Target, an Xcc1710-like domain-containing protein from Pseudomonadota: MKLTLETSAANLISAWEPDAIRVGKNWLRGHLILSSQHIIRDWAVTAPEALQAHDLKPAIDLGPKIILLGTGNRMVLPDINLMTELASQGIGLEIMDTPAACRTYNVLIHEYRDVVAALFIG

Starting nanobody: QVQLVESGGGLVQAEGSLRLSCLVSGDTSGIIIYGWYRQAPGKQREFVARIILRVSIEYADSVRGRFTISKDNSKKTLYLQMGSLQPEDTAVYYCRLRLFSDYWGQGTQVTVSS

Backbone model:
Amino acid sequence: MKLTLETSAANLISAWEPDAIRVGKNWLRGHLILSSQHIIRDWAVTAPEALQAHDLKPAIDLGPKIILLGTGNRMVLPDINLMTELASQGIGLEIMDTPAACRTYNVLIHEYRDVVAALFIG
Amino acid sequence: QVQLVESGGGLVQAEGSLRLSCLVSGDTSGIIIYGWYRQAPGKQREFVARIILRVSIEYADSVRGRFTISKDNSKKTLYLQMGSLQPEDTAVYYCRLRLFSDYWGQGTQVTVSS
């Protein structure tokens, strides 16, 4: 196990509430994008139903193979064209509620650094 | 609880093919990673192939192009199609499922003779 990467570099989600997530020791509010190395605050989106591919550009620019889309406190399906557009760029889009996205992100980031979480929070 | 049973191993000649199966029983909701690993005598267990969620498949460099991982959700079975087998592929092959915990099968022996 590569303990050094898990303890020194990776952003892990340590707790989740309906209106916040905890990354490391910090509680973060507002919609955000998260990878092992980066936190992008102030993700300017309104609702998962209205999400478009250009809204995911900050996540895409981090170079992931997988984007986990957390749609908030309940599962919401965005436009089907979103998955197709990301797939054309070699990116798998996985859609789930935000608590599931947090848990899935944590499992993947220990073994796989090409994952980005795009999270609706609150 | 989840149980994994591998099958399909055996003795095969170099350049031959085998298909390994991993039958999954129990509650499989929430599986994040489906994988195959192998362990040759005296060596550490090493990654072979995995499916991450529904969208990403990865292979170890040593098997890329020769092995194919797949799953059949209706049969609850994970497969590893192994082609162009070489003696260096000789190992015990394990299937792995990751949910909240790791689940490992007991392994199936693959022996590739020259």

The site combined a helical face of the target (R103, T104, V107, L108, E111), neighboring strands (I66, L68, G92, L93, E94) and the loop residues K65 and Y112. The nanobody's CDR1 and CDR3 met the helical face, while CDR2 reached across to the strands. Numbering runs sequentially along each chain, without an antibody scheme. All structures here were modeled, so every effect on binding is a prediction. Each mutant was built on and compared with the best design so far, called the reference.

The first mutant was L53F, in CDR2, where leucine rested against the target's E94 and T104. In silico, its affinity fell far below that of the starting nanobody. No reliable pose emerged, perhaps because a rigid ring was too bulky for this spot between strand and helix.

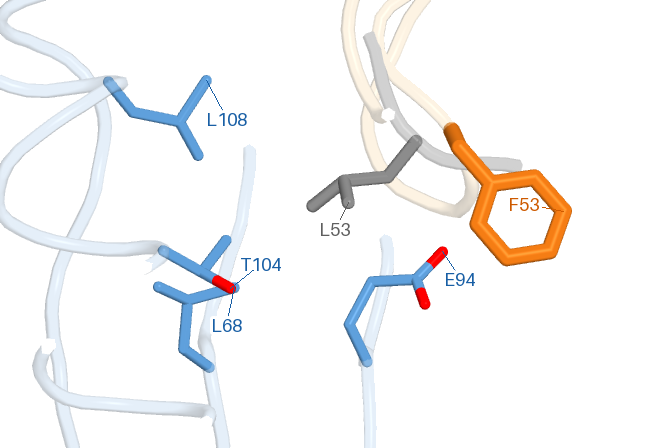
L53F overlaid on the earlier pose near target L68, E94, T104 and L108, with the old side chain gray, the new one orange and target residues blue. The close-ups each come from a single predicted structure, whose polar contacts are dashed; some don't hold up in repeat predictions, and the text doesn't count them.

R50N/E58V replaced two charged CDR2 residues: R50 formed a salt bridge with target E111, and E58 leaned on and hydrogen-bonded to target Y112. When the pair was modeled, the complex was strongly destabilized. Its geometry was uncertain, though neutral asparagine could not have kept the bridge, nor valine the side-chain hydrogen bond.

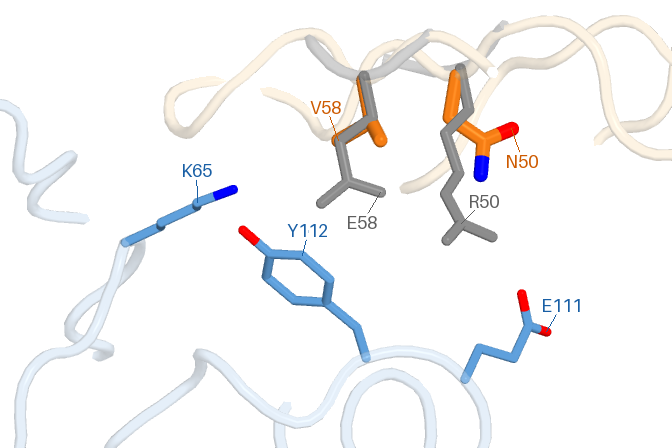
R50N/E58V overlaid on the earlier pose near target K65, E111 and Y112.

I31T changed a CDR1 residue with no consistent target contact. In terms of predicted binding, it was an improvement, and it became the reference. Threonine made no lasting contact either, so the contacts did not explain the gain.

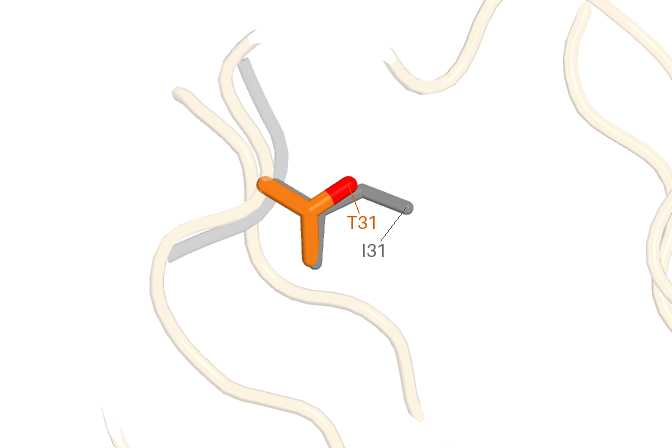
I31T, with no target residue close enough to draw.

In I52V/R98Y, the original I52 nestled among target I66, L108 and Y112, while R98 in CDR3 lay against target V107. This mutant was predicted to bind much worse and had no dependable pose. Valine may have underfilled the hydrophobic patch, but tyrosine could also have been responsible.

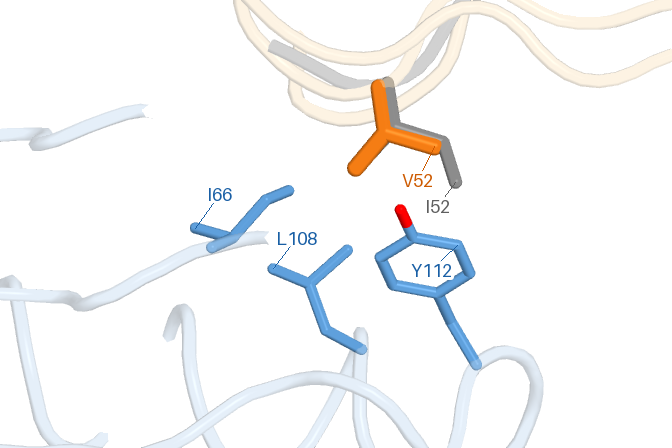
I52V beside target I66, L108 and Y112.

I33T/F100Y altered I33 in CDR1, which contacted target L108, and F100 in CDR3, which lay on target R103 and V107. Computed affinity declined relative to the reference. T33 only grazed L108, and Y100 stayed on R103 and hydrogen-bonded to it but left V107. The new bond apparently did not repay the lost nonpolar contact.

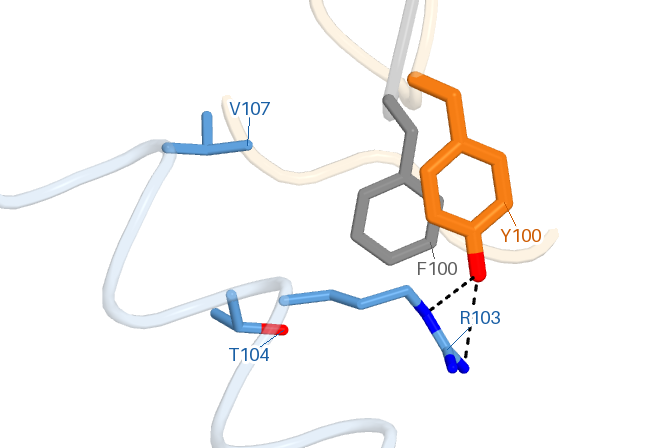
F100Y beside target R103, T104 and V107.

R96Y/F100G changed two CDR3 residues, the arginine that paired with target E111 and the ring covering target R103 and V107. In the model, the complex was greatly destabilized, with no trustworthy pose. Losing either the charge or the entire ring could have accounted for this.

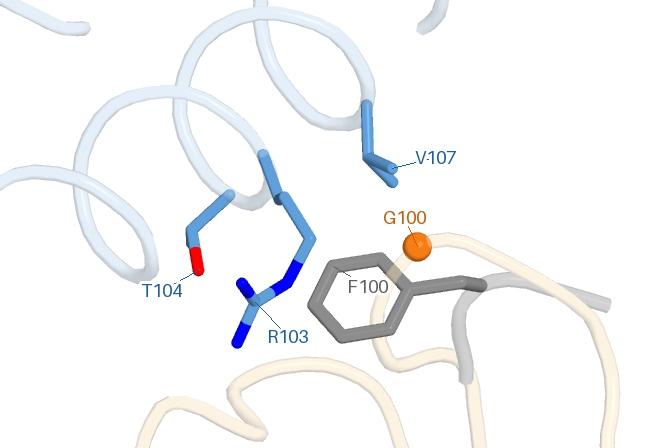
F100G beside target R103, T104 and V107.

E58I/F100N replaced the same ring along with E58, which rested on target Y112. For predicted binding, this was a step backward. I58 found no steady partner and N100 merely brushed R103, suggesting that neither replaced the surface its predecessor had buried.

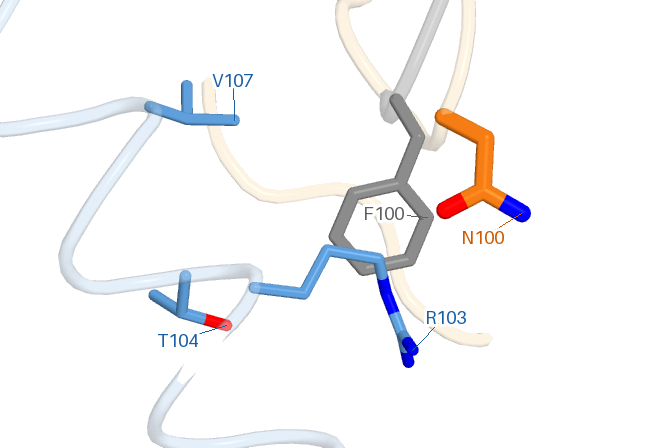
F100N beside target R103, T104 and V107.

In V55S/L99S, V55 of CDR2 had sat against target I66, G92 and E94, whereas L99 of CDR3 hardly reached target V107. The mutant was expected to bind better and became the reference. S55 stayed against G92 and E94 and hydrogen-bonded to E94, including through the backbone, while S99 remained peripheral. A small hydroxyl plausibly suited this acidic strand position, although the two substitutions were never separated.

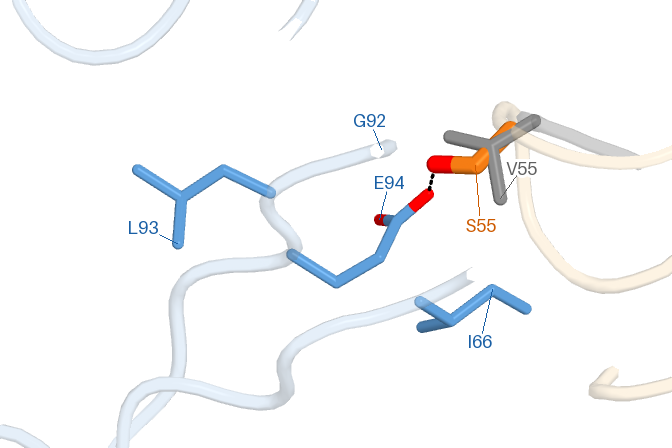
V55S beside target I66, G92, L93 and E94.

I33T/S55Q changed that serine, with its bonds to target E94, and the isoleucine on target L108. In silico, affinity dropped below the reference. T33 again skimmed L108, Q55 scarcely met G92, and the binder's R54 lost its backbone hydrogen bond to E94. The longer glutamine may have pushed CDR2 off the strand, though threonine could share the blame.

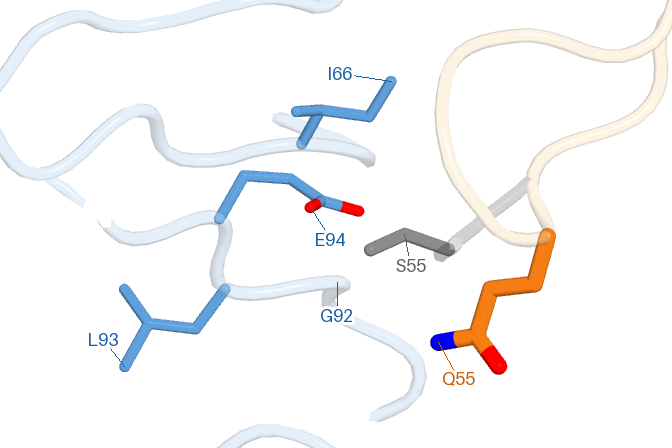
S55Q beside target I66, G92, L93 and E94.

R50Y/S56D altered the arginine bridging to target E111 and a CDR2 serine lying on target I66. When it was modeled, the complex was destabilized. Y50 offered E111 only a neutral hydrogen bond, and D56 remained on I66. Both the lost ion pair and a charge beside a hydrophobic residue were plausible costs.

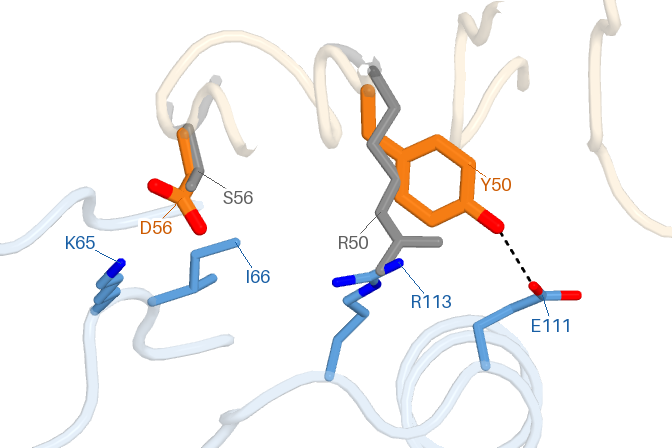
R50Y/S56D beside target K65, I66, E111 and R113.

S56V/E58D changed the same serine on target I66, plus E58, which by then had no stable contact. Predicted binding improved, and this mutant became the reference. V56 spread across target K65, I66 and Y112, while D58 only grazed Y112. The added nonpolar packing was the likelier explanation, but valine was not tested alone.

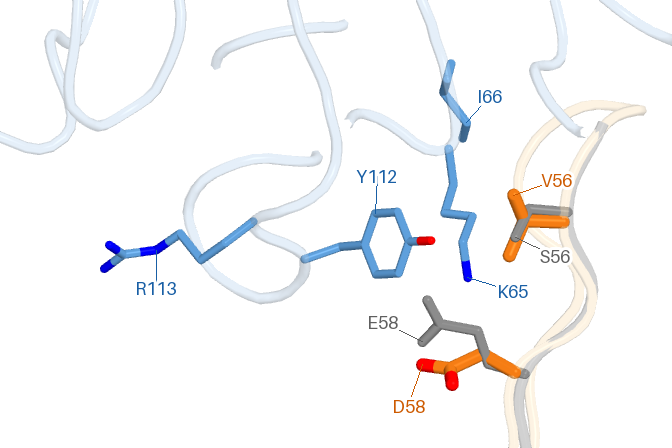
S56V/E58D beside target K65, I66, Y112 and R113.

V56L/R96L replaced that valine, with its three target neighbors, and the CDR3 arginine paired with target E111. It was predicted to bind far worse. L56 kept I66 and Y112 but lost K65, and L96 made no lasting contact. The binder's R98 took up a salt bridge to E111, yet its I33 lost contact with that glutamate and its R50 lost a hydrogen bond to the E111 backbone. This rearrangement suggested that R96 was hard to replace, although L56 may have contributed.

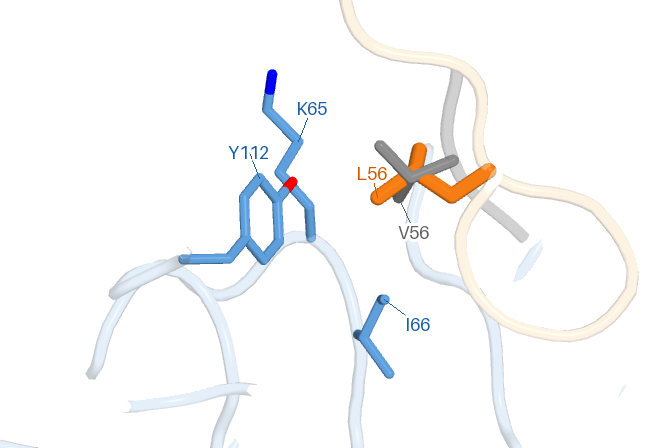
V56L beside target K65, I66 and Y112.

I52R/R98T returned to the isoleucine among target I66, L108 and Y112 and the arginine on target V107. Computed affinity fell steeply, and no convincing pose was found. Burying a charge in that hydrophobic patch would be costly, but position 98 had again changed alongside position 52, leaving the cause unresolved.

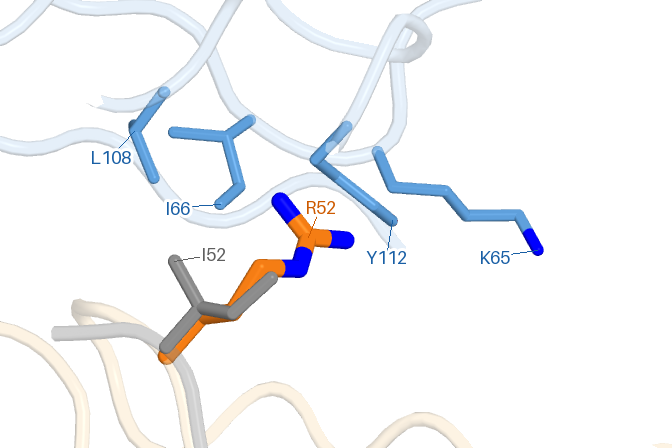
I52R overlaid on the earlier pose near target K65, I66, L108 and Y112.

I33N changed only the CDR1 isoleucine, which now touched both target L108 and E111. The modeled complex was strongly destabilized. N33 hydrogen-bonded to E111 and the binder's D58 settled against target Y112, but the contact with L108 vanished. As the threonine mutants had hinted, hydrophobic packing here seemed worth more than a polar group.

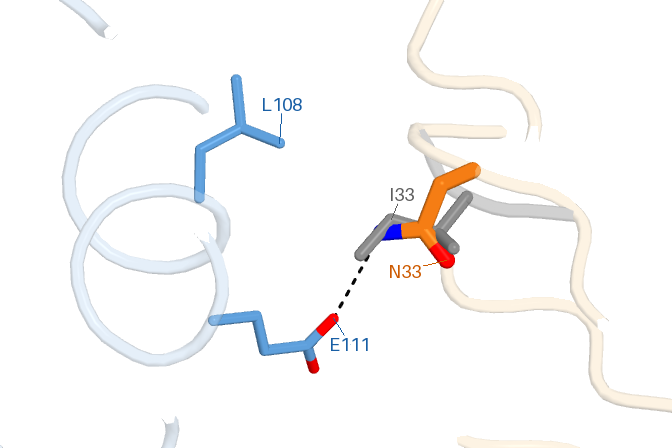
I33N beside target L108 and E111.

Next door, I32T replaced a side chain spanning target T104, V107 and L108. In predicted binding, it was a large step backward. T32 retained V107 and L108 but lost T104, probably because it was too short and polar to cover the helical face.

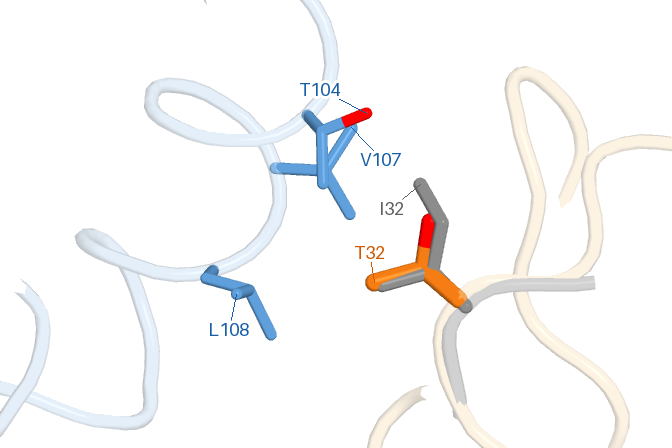
I32T beside target T104, V107 and L108.

In S55Y/F100Y, the original serine touched target I66 and G92 and hydrogen-bonded to E94, while the phenylalanine covered target R103 and V107. The mutant was expected to bind worse. Y55 kept G92 and bonded to the backbone of target L93 but gave up I66 and E94, and Y100 again lost V107. Either set of losses could have outweighed the new bond.

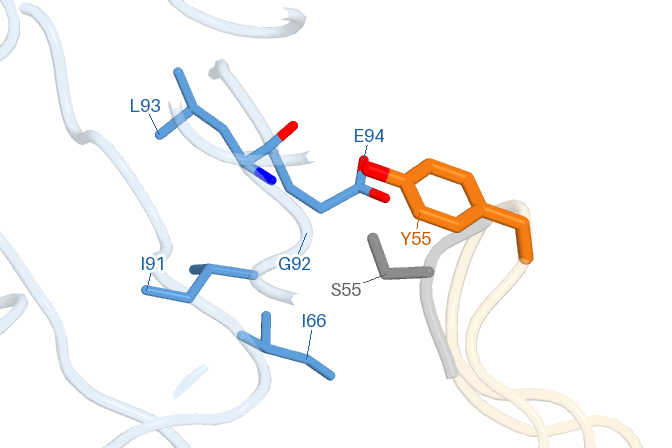
S55Y beside target I66, I91, G92, L93 and E94.

I32R/R98K changed the isoleucine across target T104, V107 and L108 and the arginine on V107. In silico, affinity declined sharply. R32 kept T104 and V107 and hydrogen-bonded to T104, but left L108 and brought its positive charge near target R103. K98 still met V107, and the binder's L53 gained contact with L108. Repulsion and poorer hydrophobic cover at position 32 were the likelier causes, though lysine could not be excluded.

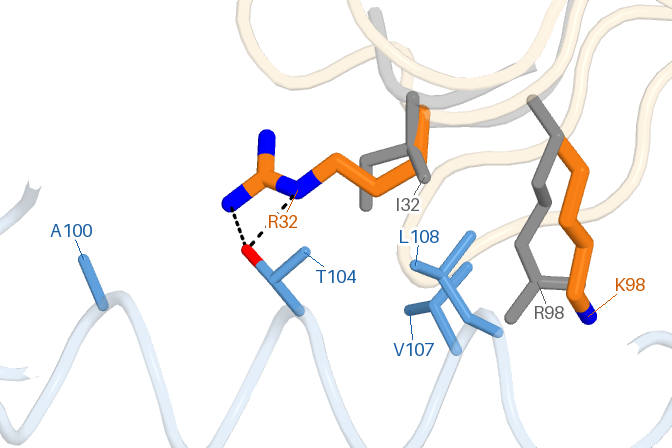
I32R/R98K beside target A100, T104, V107 and L108.

The best design carried I31T/V55S/S56V/E58D/L99S. It was predicted to bind far better than the start, with a confidently modeled interface.

Final nanobody: QVQLVESGGGLVQAEGSLRLSCLVSGDTSGTIIYGWYRQAPGKQREFVARIILRSVIDYADSVRGRFTISKDNSKKTLYLQMGSLQPEDTAVYYCRLRSFSDYWGQGTQVTVSS

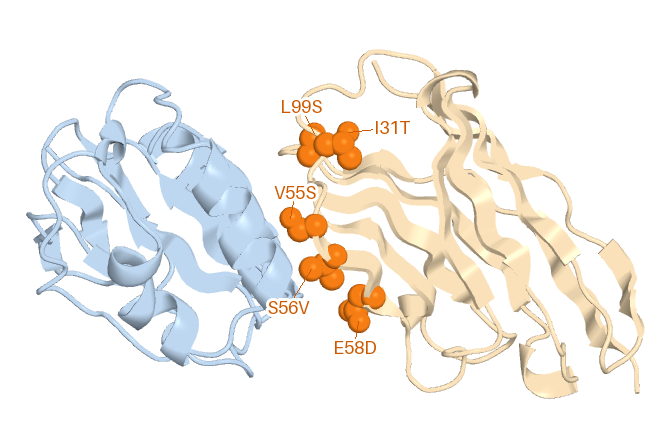
The final complex, with the target pale blue, the binder pale orange and side chains that differ from the start as orange spheres.

The predictions favored a hydrophobic center in the binder: I32 and I33 on the target's helical face, L53 between target T104 and E94, and I52 on target I66, L108 and Y112. Single substitutions supported the first three directly. Around them, V56 extended the packing to target K65, and F100 and R98 covered target V107, though these preferences rested on paired changes.

The two target glutamates were best met by polar partners. E111 received salt bridges from the binder's R50 and R96 and a hydrogen bond from framework Y37, while E94 was held by R54 and the small hydroxyl of S55. The models argued against polar residues at binder positions 32 and 33 and a ring at 53. More tentatively, they disfavored long side chains at 55, removal of either arginine facing E111, and positive charge near target R103. A new hydrogen bond repeatedly failed to make up for lost packing or a lost salt bridge.